Side-chain substitutions in a minibinder against a Streptomyces NUDIX domain-containing protein

The surface that this 67-residue minibinder covered on its target, a NUDIX domain-containing protein from Streptomyces, consisted of a loop of charged and aromatic side chains, neighboring strands with hydrophobic patches, and a scattering of arginines. The binder met it with two helices and their connecting loop.

Target sequence: MTHSDIAHGQQPRTRVGALLLLTDLDGRLVLIQPRYKEGLFLVGGARHEDESPREAARRESREEIGVEVVPGRKLLDYYSPPNPRSGAEAGMNFVYDGGQLTEDQLDSITLGVDEVLAWDRIDESQLDHFTTEPHAVIFRAALEARQLSRHFDLEFARTSRGGLTLVHQADGHDDIPGLRGKRRAKGVA

Starting binder sequence: MSKLEQIDEELFAEVNRLFSENAEAVYDAVDAESESELTPEARAVFDRVIEIYDRAFARLDAELARQ

Co-folded model of the target and the binder:
Amino acid sequence: MTHSDIAHGQQPRTRVGALLLLTDLDGRLVLIQPRYKEGLFLVGGARHEDESPREAARRESREEIGVEVVPGRKLLDYYSPPNPRSGAEAGMNFVYDGGQLTEDQLDSITLGVDEVLAWDRIDESQLDHFTTEPHAVIFRAALEARQLSRHFDLEFARTSRGGLTLVHQADGHDDIPGLRGKRRAKGVA
Amino acid sequence: MSKLEQIDEELFAEVNRLFSENAEAVYDAVDAESESELTPEARAVFDRVIEIYDRAFARLDAELARQ
Repeated sequence: MTHSDIAHGQQPRTRVGALLLLTDLDGRLVLIQPRYKEGLFLVGGARHEDESPREAARRESREEIGVEVVPGRKLLDYYSPPNPRSGAEAGMNFVYDGGQLTEDQLDSITLGVDEVLAWDRIDESQLDHFTTEPHAVIFRAALEARQLSRHFDLEFARTSRGGLTLVHQADGHDDIPGLRGKRRAKGVA
Repeated sequence: MSKLEQIDEELFAEVNRLFSENAEAVYDAVDAESESELTPEARAVFDRVIEIYDRAFARLDAELARQ
């Protein structure tokens, strides 16, 4: 088995984003309108050099909505490919369970207007009206991971038209009996 | 419907129209993580979105001061 030949310091650069799945008590997603994305998105953003992804998610909740959220367990991660048209590097993005916000917390939301234009709470069934297709896939996967107490590993690829499409989704339990128990018996009639 | 609700509805309608009319330009921004990652074409669209929000918030502030 061959170990990596890539020297330290020559590895590709990868951005790391940290996001929070937040809902209200009725299960509607709490989403924000960033200054730079089409549609509503999860609270969160890129980590700084000196912080972990969890620290970044917590910081972003304070900065973006004025409500400090302590991240729970990681619900999913997703890979975003590089974008040669914009120059964006590949990204690894972690979505943590941010729990449910109470009505008092929602009433106290104060937006970081330098980054966030608006916020709303959106029922899962309405996501296609308020965000893009790849983002809706991510948000639905995060809700499912919370609901089922699972973790998902997602990968997106760039389409020929420049968009994103999901090309892989794995469950943390994919090494389960089906894989182990499905050897065919040898040619015995 | 209150005047505040009307201003809010007009805001969302204008923003949604702008995104729909400029879908091709903003398509490349689907995976942006900051304003600096926008193409010039997408940035122009988002600058207009920001102006729409600024105008709507100014209208909301004026209406609240009247009440």

All structures, and all judgments of whether binding rose, fell or held, were computed rather than measured. At the start, binder D28, D31, E35 and E37 paired with target R85, R158, R35 and R15, respectively, while binder F46 lay against the target loop from R35 to E38. Each round modified the best design so far, called the parent, and was compared with it.

1. When I50->Y was introduced into the second helix, binding was predicted to weaken. Isoleucine had rested against target R35 and L117, whereas the tyrosine could not be placed reliably. The ring may have been too bulky, though an uncertain placement offered little evidence. The starting design remained the parent.

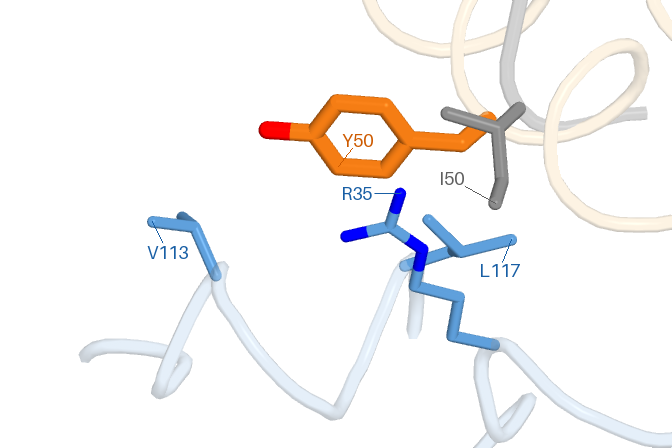
I50->Y near target R35, V113 and L117, with the old side chain in gray, the new one in orange and target residues in blue. Throughout, dashed lines are the polar contacts of just the one model drawn; some don't hold up in repeat predictions, and the text doesn't count them.

2. With A29->S applied in the first helix, predicted binding was greatly enhanced. Alanine had only grazed target Y36, and serine brushed K37 and E38 as well. Elsewhere, binder D31 gained a salt bridge to target R15 and binder F12 met target F130, while binder Y27 stopped packing against target G163. Serine's light contacts hardly explained so large a gain, so its effect may have been indirect. This variant became the parent.

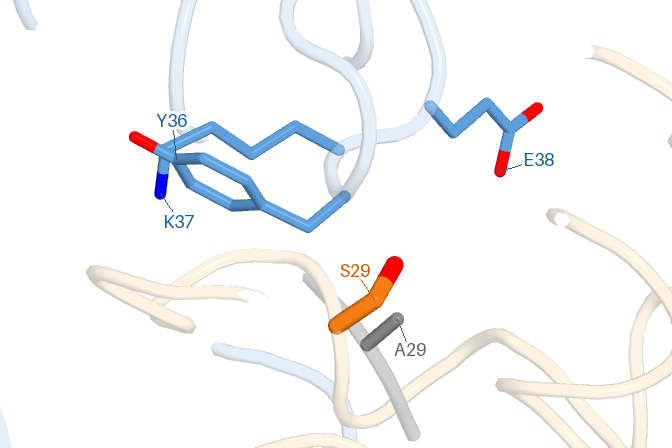
A29->S beside target Y36, K37 and E38.

3. For Y27->I in the first helix and E33->Y in the loop, the predicted outcome was a gain of affinity. Glutamate had touched only target R15, but the tyrosine also reached V16, G17, A46 and N93, hydrogen-bonding to N93 and making a backbone hydrogen bond with target Y36. Binder I27 gave up a hydrogen bond to target R161 but lay along R161 to G163. A ring with a polar tip plausibly suited the site around position 33, although the round did not separate the substitutions. Both were carried forward.

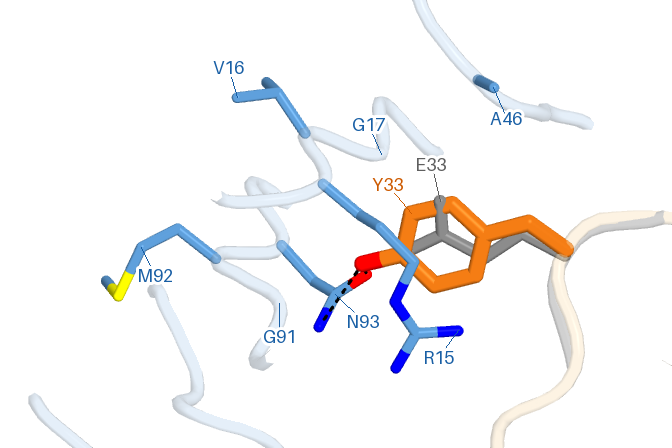
E33->Y among target R15, V16, G17, A46 and N93.

4. Predicted affinity for the loop variant with A32->V and Y33->E went down. Valine kept the backbone hydrogen bond to target K37 and added contact with Y36. Glutamate formed a salt bridge with target R15 but abandoned V16, G17, A46 and N93, suggesting that a charge pair could not replace the ring's broad fit. Valine may also have contributed, and neither was kept.

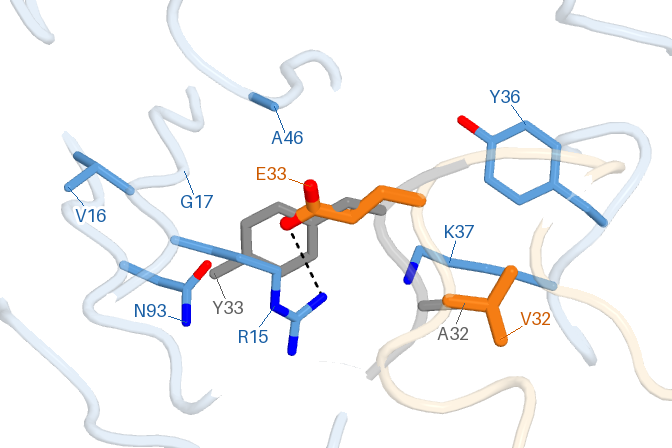
Y33->E and A32->V with target R15, Y36, K37 and N93.

5. When D31->A in the first helix and F46->W in the second were introduced, binding was expected to weaken sharply. Alanine forfeited the salt bridges to target R15 and R158 and only skimmed K37 and L164. Tryptophan covered the same target loop residues as phenylalanine had. Losing the acid therefore seemed the likelier cause, though a cost from the larger ring could not be excluded. The parent stood.

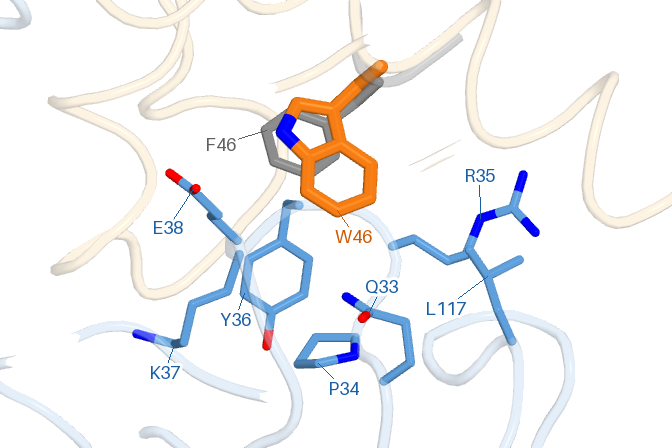
F46->W against target R35, Y36, K37 and E38.

6. With S29->D in the first helix and Y53->H in the second, modelled binding was greatly reduced. In the parent, the serine hydrogen-bonded to the backbone of target E38. Aspartate instead paired with target K37, and the binder shifted on the surface. Histidine retained target L117 but lost Q33 and A118. Either the missing hydroxyl donor or the smaller ring could have unsettled the fit, and both were discarded.

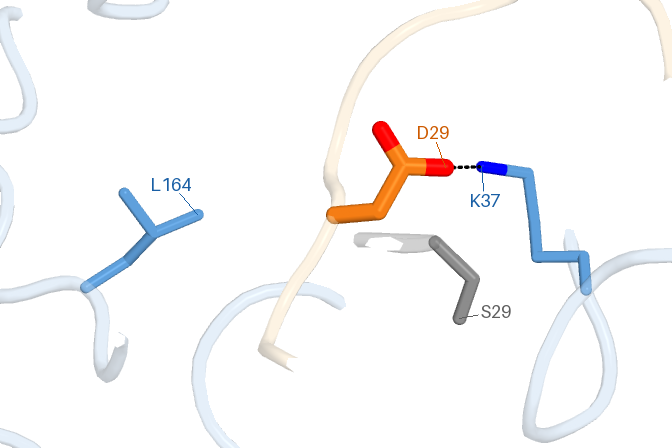
S29->D near target K37 and L164, with the old binder laid onto the new pose.

7. For A32->D alone, the predicted outcome was a loss of affinity. This loop position lost its backbone hydrogen bond to target K37, and the aspartate formed no salt bridge with nearby target R15 or K37. Binder D31 also lost its bridge to R15, and binder Y33 drew away from target G17 and A46. The acid apparently disturbed its neighbors, and alanine stayed.

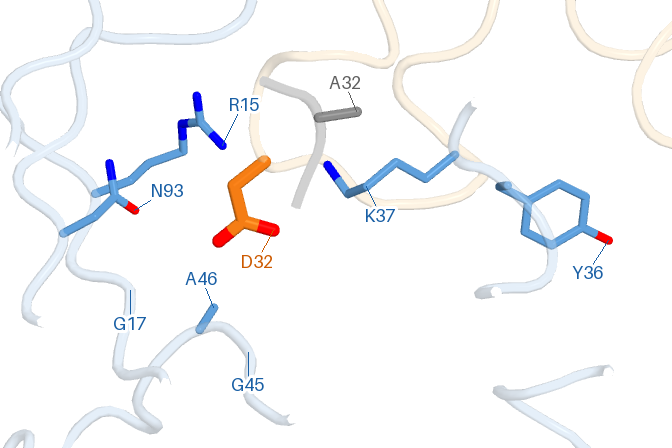
A32->D with target R15, G17, K37 and A46.

8. Predicted affinity for the variant with F19->N in the first helix and Y33->H in the loop fell steeply. Asparagine still touched target E38 and added a hydrogen bond to it. Histidine hydrogen-bonded to target R15 but no longer reached V16, G17, A46 or N93. This echoed round 4, although removing the phenylalanine ring may have mattered too. Neither substitution was retained.

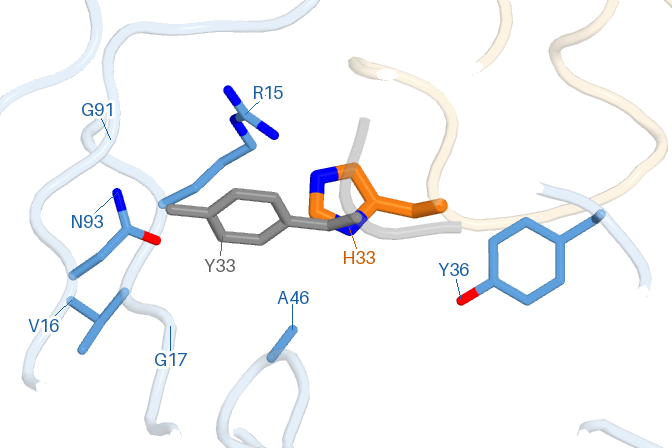
Y33->H among target R15, V16, G17, A46 and N93.

9. When V26->H and D28->E were introduced into the first helix, binding was predicted to weaken. Histidine gained a hydrogen bond to target E38. The longer acid kept the salt bridge to target R85 but lost the hydrogen bond to N83. Binder I27 also left target R161 and G163, and binder D31 lost its bridge to target R15. These losses presumably outweighed the new contacts, and the parent was unchanged.

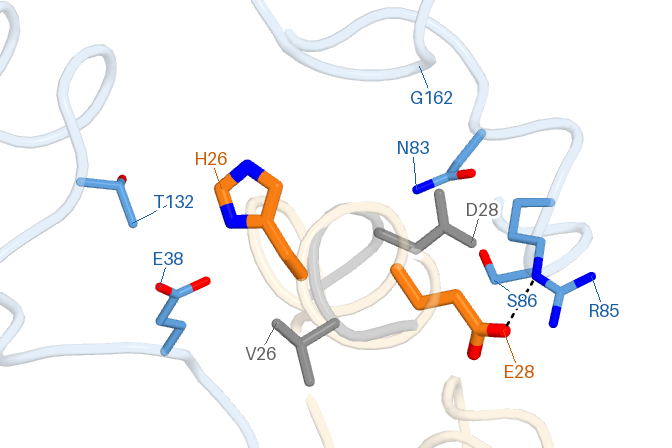
D28->E and V26->H near target E38, N83, R85 and S86.

10. With D8->R and F12->Y applied early in the first helix, computed binding was enhanced. Aspartate had made no lasting contact, whereas arginine formed a salt bridge with target D120. Tyrosine hydrogen-bonded to the same acid and packed against target L40 and F130, where phenylalanine had met H129 and F130. Binder N16 gained a hydrogen bond to the target H129 backbone. A positive charge and a hydroxyl both complement a carboxylate, so either may have helped. Both entered the parent.

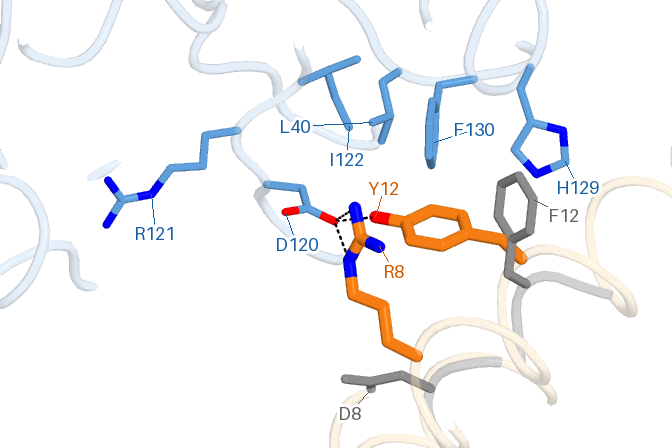
F12->Y and D8->R with target L40, D120, H129 and F130.

11. For I50->D in the second helix, the predicted outcome was essentially no change in affinity. Aspartate still touched target L117 and exchanged packing against R35 for a salt bridge, apparently an even trade. Together with round 1, this suggested that size mattered more here than hydrophobicity. The parent kept isoleucine.

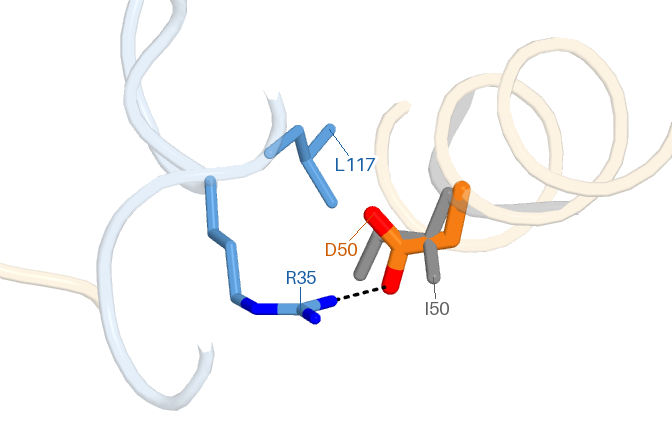
I50->D beside target R35 and L117.

12. Predicted affinity for the variant with S29->T in the first helix and S34->D in the loop stayed about the same. Threonine preserved the hydrogen bond to the target E38 backbone, consistent with a preference for a small hydroxyl side chain. Position 34 only grazed target Y36 in either form. Neither was adopted.

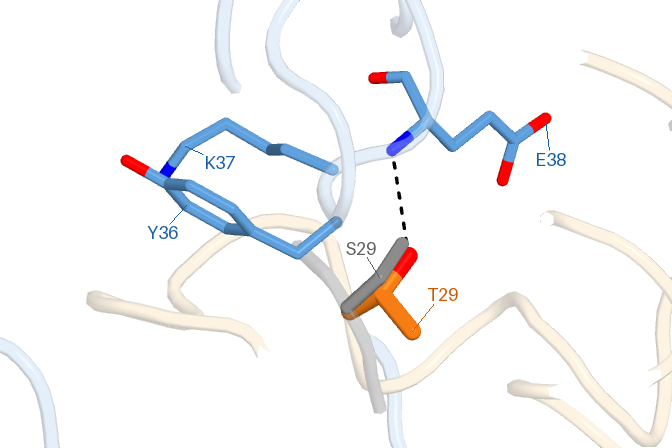
S29->T beside target Y36, K37 and E38.

13. When I27->V in the first helix and F57->Y in the second were introduced, binding was expected to stay about level. The shorter valine kept target G162 but lost G163, and either ring rested on target A118. Binder R8 lost its bridge to target D120 and binder Y12 its contact with target L40, hinting that neither interaction was indispensable. The parent was retained.

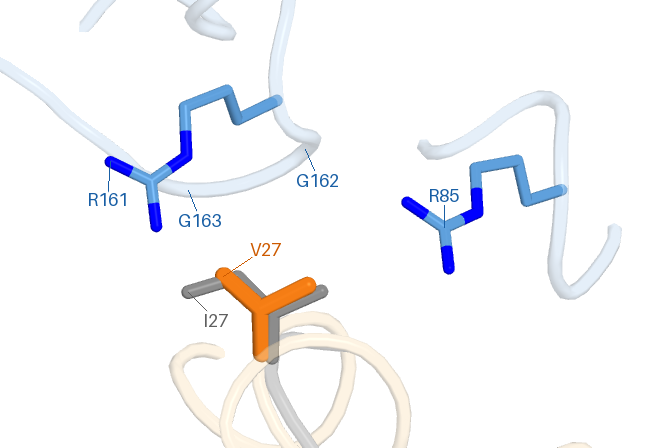
I27->V near target R161, G162 and G163.

14. With Y12->E in the first helix and F46->M in the second, predicted binding was roughly maintained. Glutamate held target F130 but lost L40 and D120, while methionine covered target R35 to K37 without reaching E38. A new salt bridge from binder E24 to target R161 may have offset these losses. Neither substitution went forward.

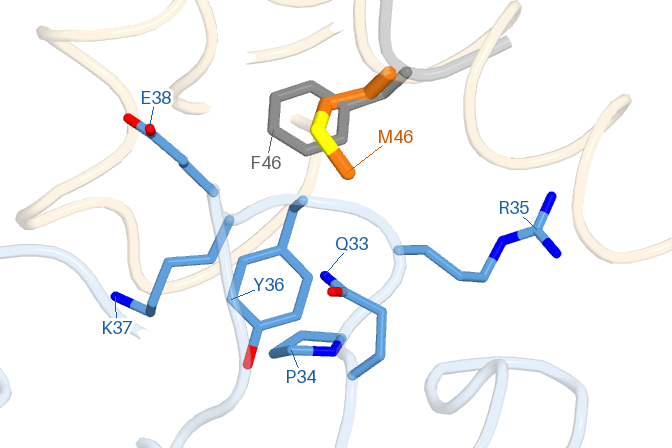
F46->M against target R35, Y36, K37 and E38.

15. For V30->E in the first helix and Y53->F in the second, the predicted outcome was little change in affinity. Glutamate kept the backbone hydrogen bonds to target K37 and H135 and moved its packing from H135 and L164 to T132 and P134. Its new hydrogen bond to the target L164 backbone perhaps balanced repulsion from target E38. Phenylalanine lost the hydrogen bond to target Q33 but still covered Q33, L117 and A118. The parent stayed in place.

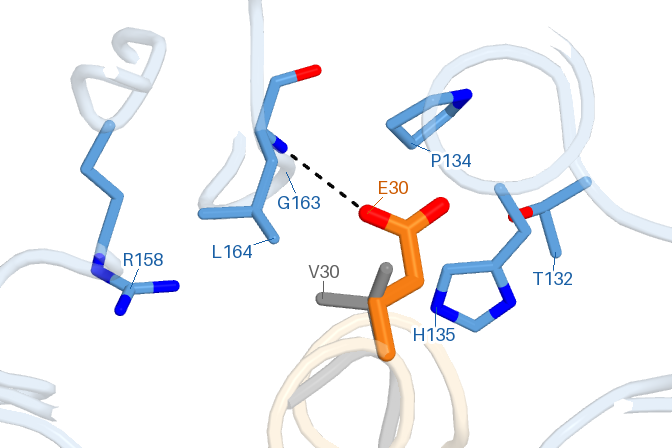
V30->E near target T132, P134, H135 and L164.

The best design overall was the variant made in round 10, which carried D8->R, F12->Y, Y27->I, A29->S and E33->Y. It was predicted to bind far better than the start, and its interface was modelled with confidence.

Final binder sequence: MSKLEQIREELYAEVNRLFSENAEAVIDSVDAYSESELTPEARAVFDRVIEIYDRAFARLDAELARQ

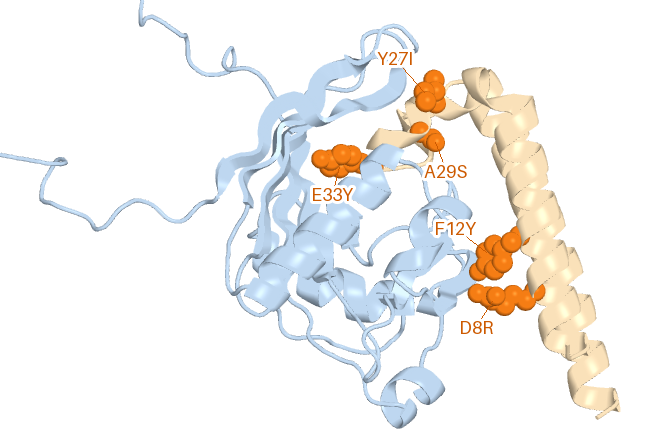
The whole final complex, with the target in pale blue, the binder in pale orange and side chains that differ from the start as orange spheres.

On this target, the predictions favored an interface centered on the end of the binder's first helix and the following loop. That meant a small hydroxyl side chain at 29 beside the target E38 backbone, aspartates at 28 and 31 facing target arginines, alanine at 32, and tyrosine at 33 reaching toward target N93. Arginine at 8 and tyrosine at 12 jointly extended the interface to target D120, though those contacts proved replaceable. Of the gains, only that from serine 29 was isolated.

Along the binder's second helix, the predictions accepted phenylalanine or methionine at 46, isoleucine or aspartate at 50, and a six-membered aromatic ring at 53. They disfavored tyrosine at 50, aspartate at 32, and variants that put an acid at 29 or removed binder D31 or Y33. Despite the target's many basic residues, adding an acid at the expense of close packing or a backbone hydrogen bond brought no predicted gain.